The binder covers a patch of strands and loops on a DUF4232 domain-containing protein from Actinomycetes. The strands expose aliphatic and aromatic side chains, while the loops offer acidic groups and backbone available for hydrogen bonding.

Target sequence: MPRISAKLGAVAAAALLALSVPSPAQAANGVLIVNGQVHVDPSGCYSSFRWPLVVENHTDEIALIFDSADCTGVSPELVYPGQRTISEYGDSVYIH

The starting design, a 64-residue minibinder: SELSLAEKRRLVRENPPDETFEQFVERKAGGAPLSFEEQERLAKEFNEYQLQVALRKRRARAAQ

Structure prediction before any mutation:
Amino acid sequence: MPRISAKLGAVAAAALLALSVPSPAQAANGVLIVNGQVHVDPSGCYSSFRWPLVVENHTDEIALIFDSADCTGVSPELVYPGQRTISEYGDSVYIH
Amino acid sequence: SELSLAEKRRLVRENPPDETFEQFVERKAGGAPLSFEEQERLAKEFNEYQLQVALRKRRARAAQ
């Protein structure tokens, strides 16, 4: 008794892809590198506790360095598009 | 005289804020596009907000 359940599985997989693919187009365009970790089309907050914090901004948005986790703490440092900054006190990076 | 940057950092780290910057921006701008100047201004406002929260939390603990 052969079953043709493979075709039903393929249809279900396609439906799941349609639900998971659309994401907001509100991310920065380009690459943000935080202590060597690469973030493509980044948005939001990226924490890194390695000293010093090295941020390379290859995006079209300004990045903001905060001196505590989760983009809290004092923010004295801005990283403009195309800039690289080494921060003695930074623990997280925000990008809009 | 005003608190130094190092003093502000220590105070805020010892008395964490109720909001992250991401939450603060969402509350202030509602997801609207922001110029670099507007983002710099909001970061300065967030620094002051966190300082005021930290001072309140420190005062509350000292009163216990």

At the start, F21 in the binder's second helix rests against target L64, F66, C71 and Y94. The first helix reaches target D67 and V74, and the third runs from target I62 and Y80 to G73. All structures and outcomes here are computed rather than measured, with each effect judged by comparing modelled interfaces. Every round makes replacements in the best binder so far, called the reference.

In round 1, what do K8Q and R9V do?

Prediction: The variant ranks far worse, and the starting design stays the reference. Binder K8 only grazes the target, whereas R9 forms a salt bridge with target D67 that valine cannot make. That loss is a plausible cause, though the variant cannot be placed reliably.

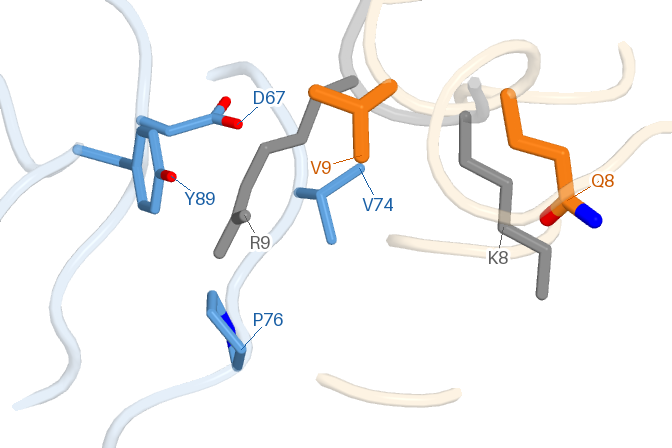
R9V and K8Q laid onto the earlier pose near target D67, V74 and Y89, with old side chains gray, new ones orange and target residues blue. Dashes in these pictures mark polar contacts in a single prediction; the description keeps to bonds found in a majority of the models.

How do E22A and A43V fare in round 2?

Prediction: This design is predicted to bind more tightly and becomes the reference. Binder A22 still touches target Y94, and V43 packs against target L64 and P76 where alanine hardly reached the surface. Binder R9 also gains hydrogen bonds to the backbone of target V74 and S75. Valine may fill a hydrophobic gap, but its share cannot be separated from that of E22A.

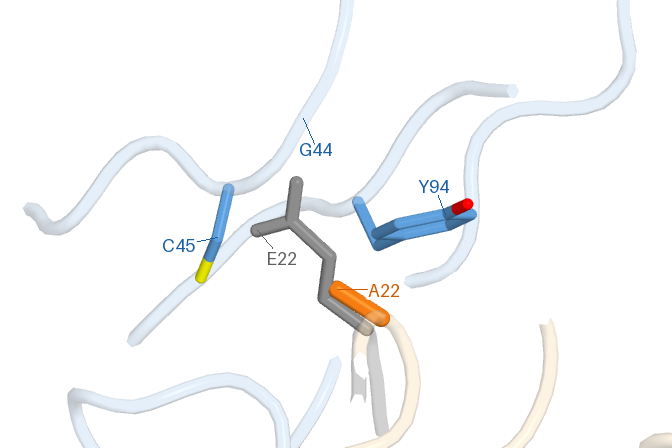
E22A beside target G44, C45 and Y94.

What follows from F36L and E40Q in round 3?

Prediction: The calculation strongly disfavors the pair, and it is dropped. Binder F36 lies against target E61, I62, Y80 and P81, while leucine reaches only I62. Binder Q40 keeps the hydrogen bond to target Y80 but lacks glutamate's charge. Either replacement, or their combination, could be responsible.

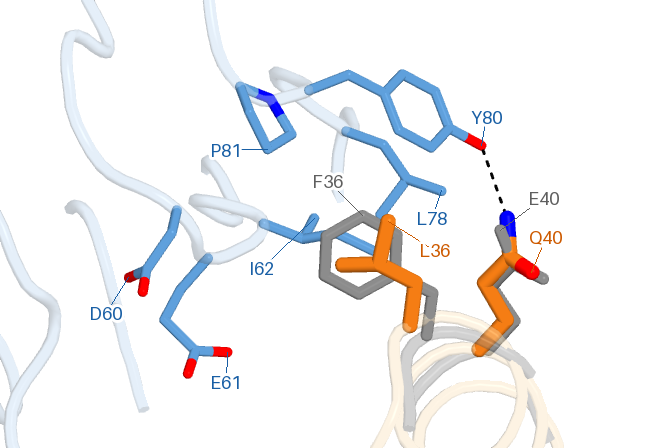
F36L and E40Q among target E61, I62, Y80 and P81.

Round 4 combines L5I, F36W and F46A. What happens?

Prediction: By the model, this variant is much less likely to bind, so the reference stands. Binder position 5 stays peripheral, W36 retains only target Y80, and A46 gives up the packing on target F66 and T72. The binder shifts, and its F21 loses a backbone hydrogen bond to target C71, suggesting a disturbance well beyond the replaced residues.

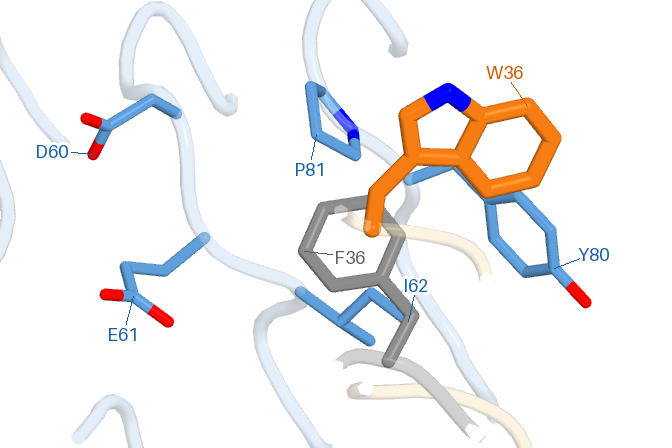
F36W with target E61, I62, Y80 and P81.

Where do R9A, A22S and A32S leave the design in round 5?

Prediction: It ranks far worse and is set aside. In the reference, binder R9 pairs with target D67, A22 touches target Y94, and the A32 backbone bonds to target H96. No dependable arrangement emerges for the variant. Losing the positive charge is again a suspect, although the serines may contribute.

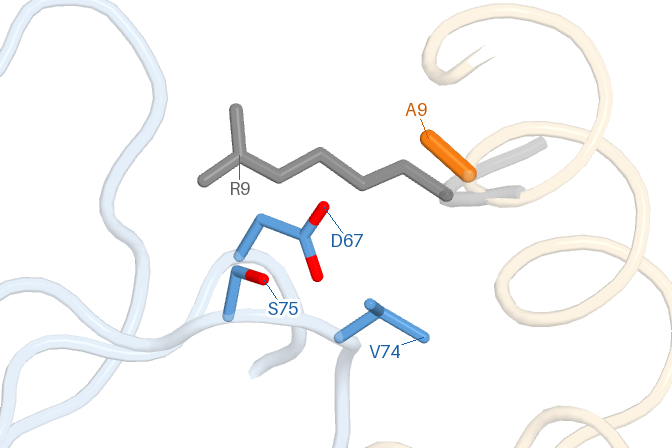
R9A laid onto the earlier pose, near target D67, V74 and S75.

What is the effect of F36Y and E40R in round 6?

Prediction: The ranking is about the same, and the reference is kept. Binder Y36 preserves most of the ring's packing and adds a hydrogen bond to the backbone of target D60. Binder R40 still bonds to target Y80 and leans on L78, so in this pairing position 40 seems to tolerate a reversed charge.

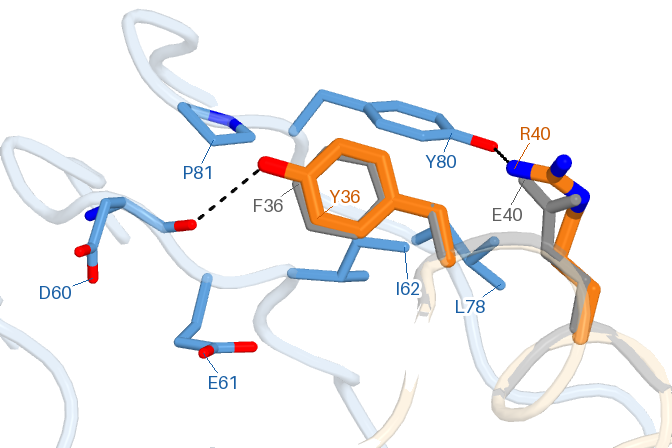
F36Y and E40R near target D60, I62, L78 and Y80.

How does the design respond to E19V and F21L in round 7?

Prediction: Binding is expected to be much weaker, and neither replacement is kept. Binder E19 merely brushes target T72, but F21 sits on target L64, F66 and Y94. Leucine may cover that patch less well than a flat ring, though the variant's placement is too uncertain to show it.

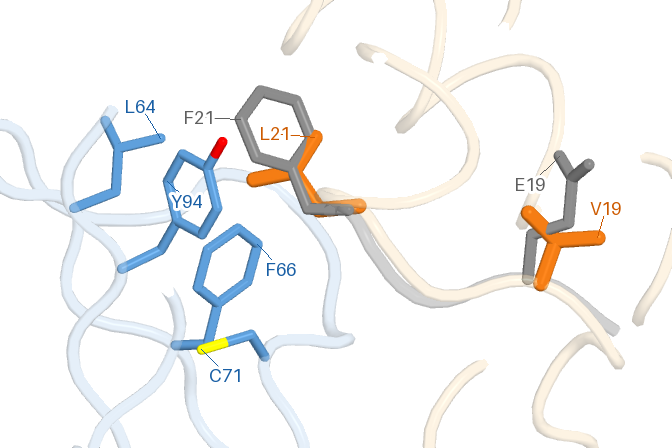
F21L and E19V laid onto the earlier pose, with target L64, F66, C71 and Y94.

Round 8 brings R9M, G31F and F46M. What results?

Prediction: The set is heavily disfavored and discarded. Methionine cannot reproduce binder R9's salt bridge to target D67 or F46's aromatic contact with target F66, and G31F puts bulk in a loop near target Q26. Without a trustworthy modelled complex, these possible costs cannot be told apart.

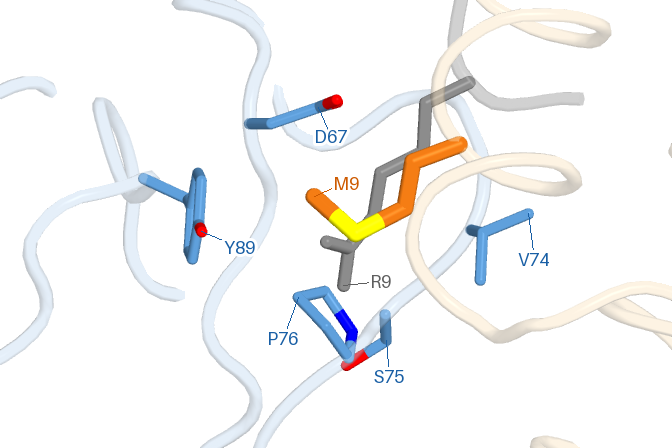
R9M beside target D67, V74 and S75.

What do V12H and N47L change in round 9?

Prediction: The model makes binding far less likely, and the reference holds. Binder V12 and N47 both touch target V74, and N47 hydrogen bonds to the backbone of target S75. Leucine lacks the amide for that bond, and histidine is larger and more polar than valine. Either might explain why the variant finds no clear seat.

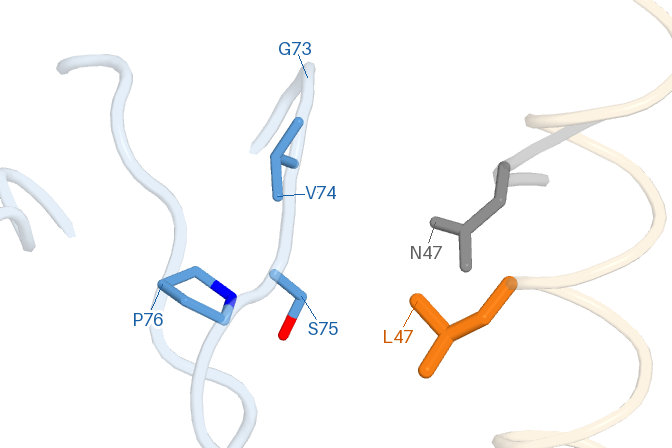
N47L beside target G73, V74, S75 and P76.

And A22Y with N47W, in round 10?

Prediction: This pair ranks far worse and is not retained. Large rings replace binder A22, beside target Y94, and N47, against target V74 and S75. Crowding is a reasonable guess, but there is no reliable complex to confirm it.

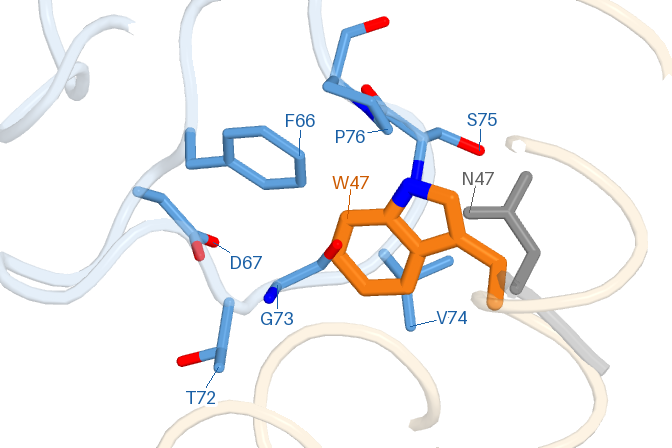
N47W laid onto the earlier pose, near target F66, V74, S75 and P76.

What comes of R9K, Q39L and V53Q in round 11?

Prediction: The calculation favors this variant, which becomes the reference and carries E22A and A43V forward too. Binder K9 keeps the salt bridge to target D67 and the hydrogen bond to the V74 backbone. Binder L39 trades a hydrogen bond with target E61 for packing on I62, while position 53 makes no lasting contact before or after. The new hydrophobic contact may help, but no replacement is tested alone.

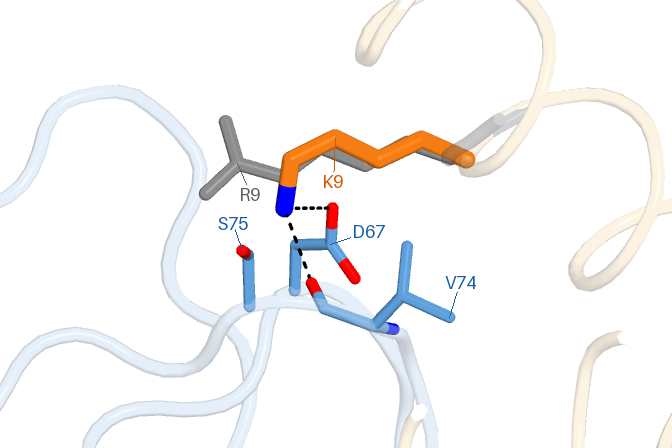
R9K with target D67, V74 and S75.

How do T20N and G31D compare in round 12?

Prediction: Modelled binding is essentially unchanged, and neither is adopted. Binder T20 rests on target D70 and T72, whereas N20 concentrates on D70, adding hydrogen bonds. Position 31 remains at the fringe, near target Q26. The new bonds may simply offset lost packing.

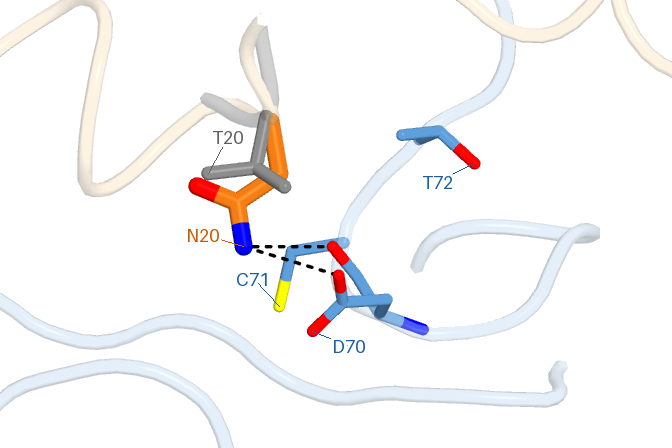
T20N next to target D70, C71 and T72.

Round 13 introduces L5R, F21P and F36Y. How does it rank?

Prediction: Far worse, leaving the reference in place. The variant has no well-defined position on the target. Binder L5 scarcely made contact and Y36 was tolerated in round 6, so suspicion falls on F21P. Proline removes the ring lying on target L64, F66 and Y94, and it lacks a backbone NH, which could break the bond to target C71.

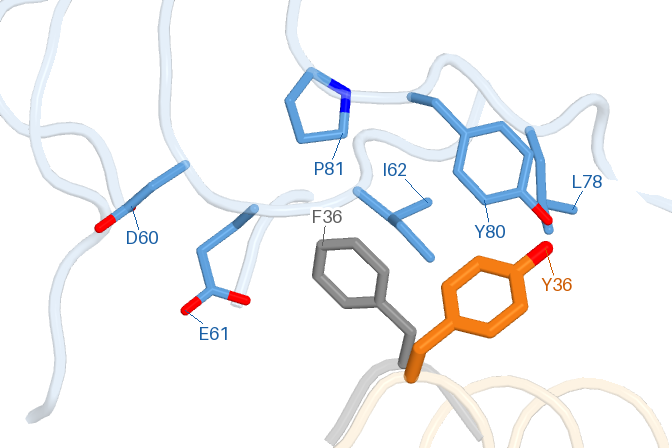
F36Y laid onto the earlier pose, among target E61, I62, Y80 and P81.

What happens with L34Y and N47V in round 14?

Prediction: Much weaker binding is predicted, so both are dropped. Binder Y34 loses leucine's contact with target H96. Binder V47 packs against target V74 and P76 but cannot make asparagine's bond to the S75 backbone. Binder K9 also loses its hydrogen bond to target V74, and the new packing apparently fails to compensate.

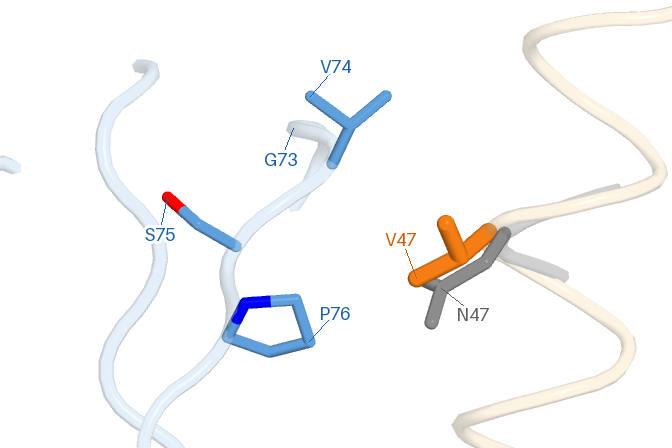
N47V against target V74, S75 and P76.

In round 15, how do A32L and L34D fare?

Prediction: They are strongly disfavored and left behind. Both binder positions meet target H96 in the reference, A32 through its backbone and L34 by packing. Added bulk or charge could unsettle this loop, though the variant's geometry is unresolved.

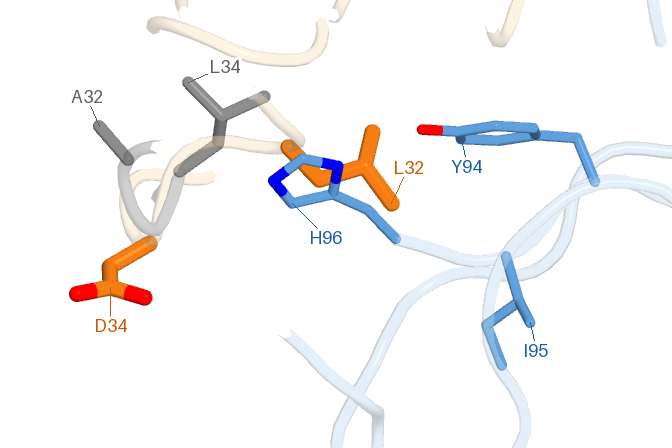
A32L and L34D laid onto the earlier pose, near target Y94, I95 and H96.

What about K9Y and L34N in round 16?

Prediction: The design is far less likely to bind, by the model, and is not kept. Tyrosine removes the charge facing target D67, and asparagine puts a polar group where leucine covered target H96. Both losses could matter, and no convincing complex forms in the model.

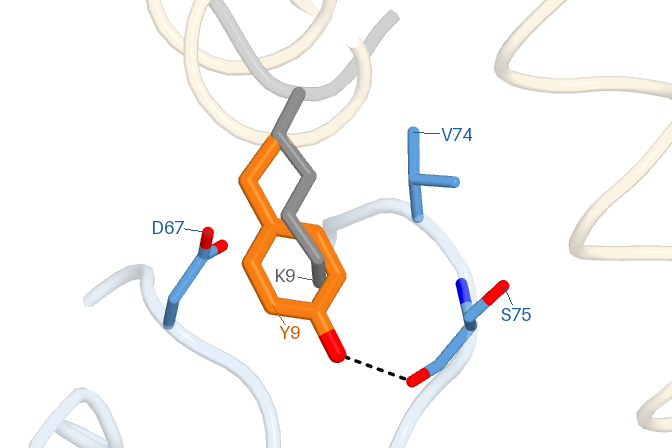
K9Y near target D67, V74 and S75.

Round 17 joins K8Q, T20N and F36D. What is the result?

Prediction: It ranks about level with the reference, which stays. Binder Q8 remains marginal, and N20 hydrogen bonds to target D70. Binder D36 still touches target I62 but loses Y80 and P81 and brings a negative charge close to E61. The contacts do not explain why this costs so little. Tolerance of K8Q here points toward R9V as the problem in round 1.

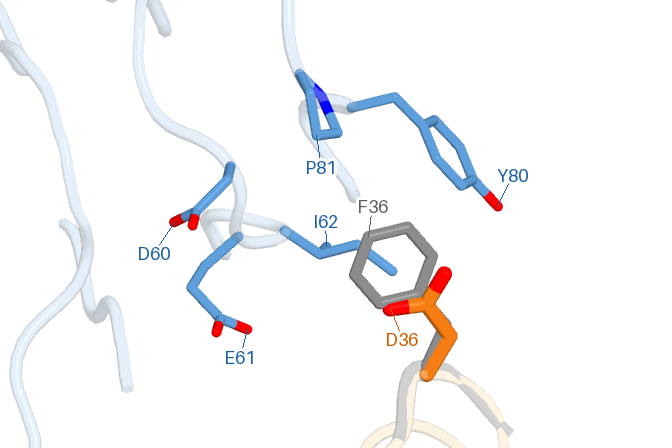
F36D among target E61, I62, Y80 and P81.

What do T20E, P33K and Q50Y do in round 18?

Prediction: Computed binding is much weaker, and the set is rejected. In the reference, binder T20 touches target D70, P33 meets target Q26, and Q50 bonds to the backbone of target G73. Glutamate might repel D70, and tyrosine might not fit beside G73, but the variant cannot be positioned with confidence.

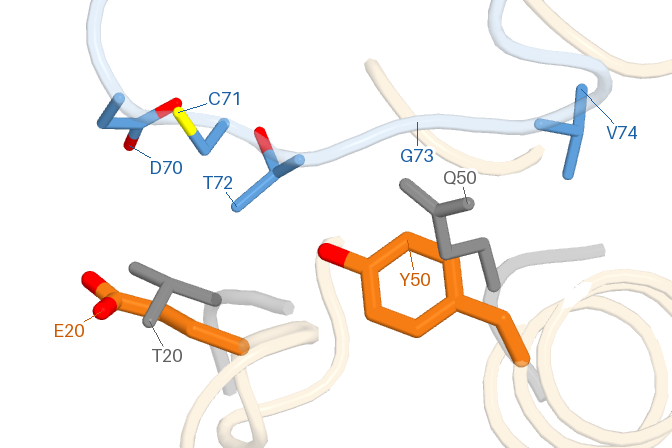
Q50Y and T20E along target D70, T72, G73 and V74.

How do T20N and F36D perform in round 19?

Prediction: They are neither favored nor disfavored, so the reference is unchanged. As in round 17, binder N20 bonds to target D70, D36 sits near target E61, and E40 loses its bond to target Y80. The match suggests that K8Q has little effect and that, at least alongside N20, position 36 can do without a ring.

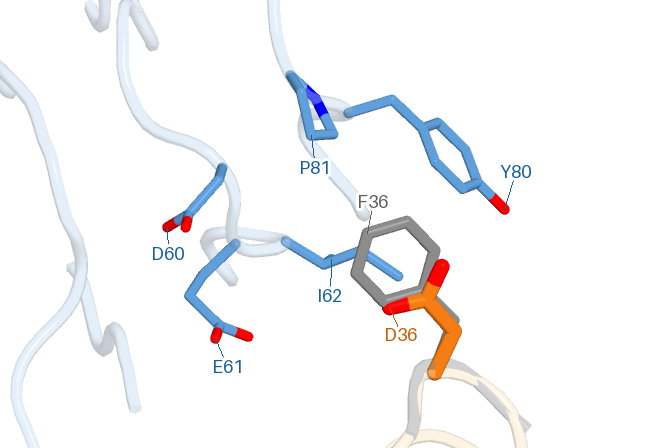
F36D beside target D60, E61 and I62.

The best design overall is the one from round 11. It carries R9K, E22A, Q39L, A43V and V53Q, ranks far better than the start, and has a confidently predicted interface.

Final sequence: SELSLAEKKRLVRENPPDETFAQFVERKAGGAPLSFEELERLVKEFNEYQLQQALRKRRARAAQ

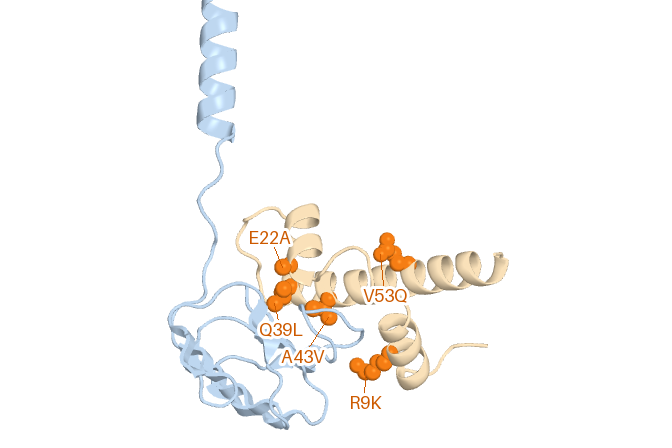
The whole final complex, with the target pale blue, the binder pale orange and side chains that differ from the start as orange spheres.

What does this target want from a binder? The predictions favor a hydrophobic center, with binder F21 on target L64, F66 and Y94 and its backbone bonded to C71, and binder F46 on target F66 and T72. Around it, the favored designs have a small A22 beside target Y94 and aliphatic side chains at 34, 39 and 43, meeting target H96, I62 and the L64 and P76 pair, respectively. They also hold the target's loop through polar contacts: lysine or arginine at binder position 9 for target D67, and the amides of N47 and Q50 for the backbone of target S75 and G73.

Binder positions 36 and 40 depend on context. Tyrosine or aspartate at 36 and arginine at 40 appear in neutral rounds, while leucine or tryptophan at 36 and glutamine at 40 appear in strongly disfavored ones. The predictions argue against removing the charge at 9, losing the rings at 21 or 46, exchanging L34 for a polar or aromatic residue, or making 47 hydrophobic. Because every round changes several residues, these preferences are inferences, best supported at 9, 21, 34 and 47, where different replacements repeatedly accompany much weaker predicted binding.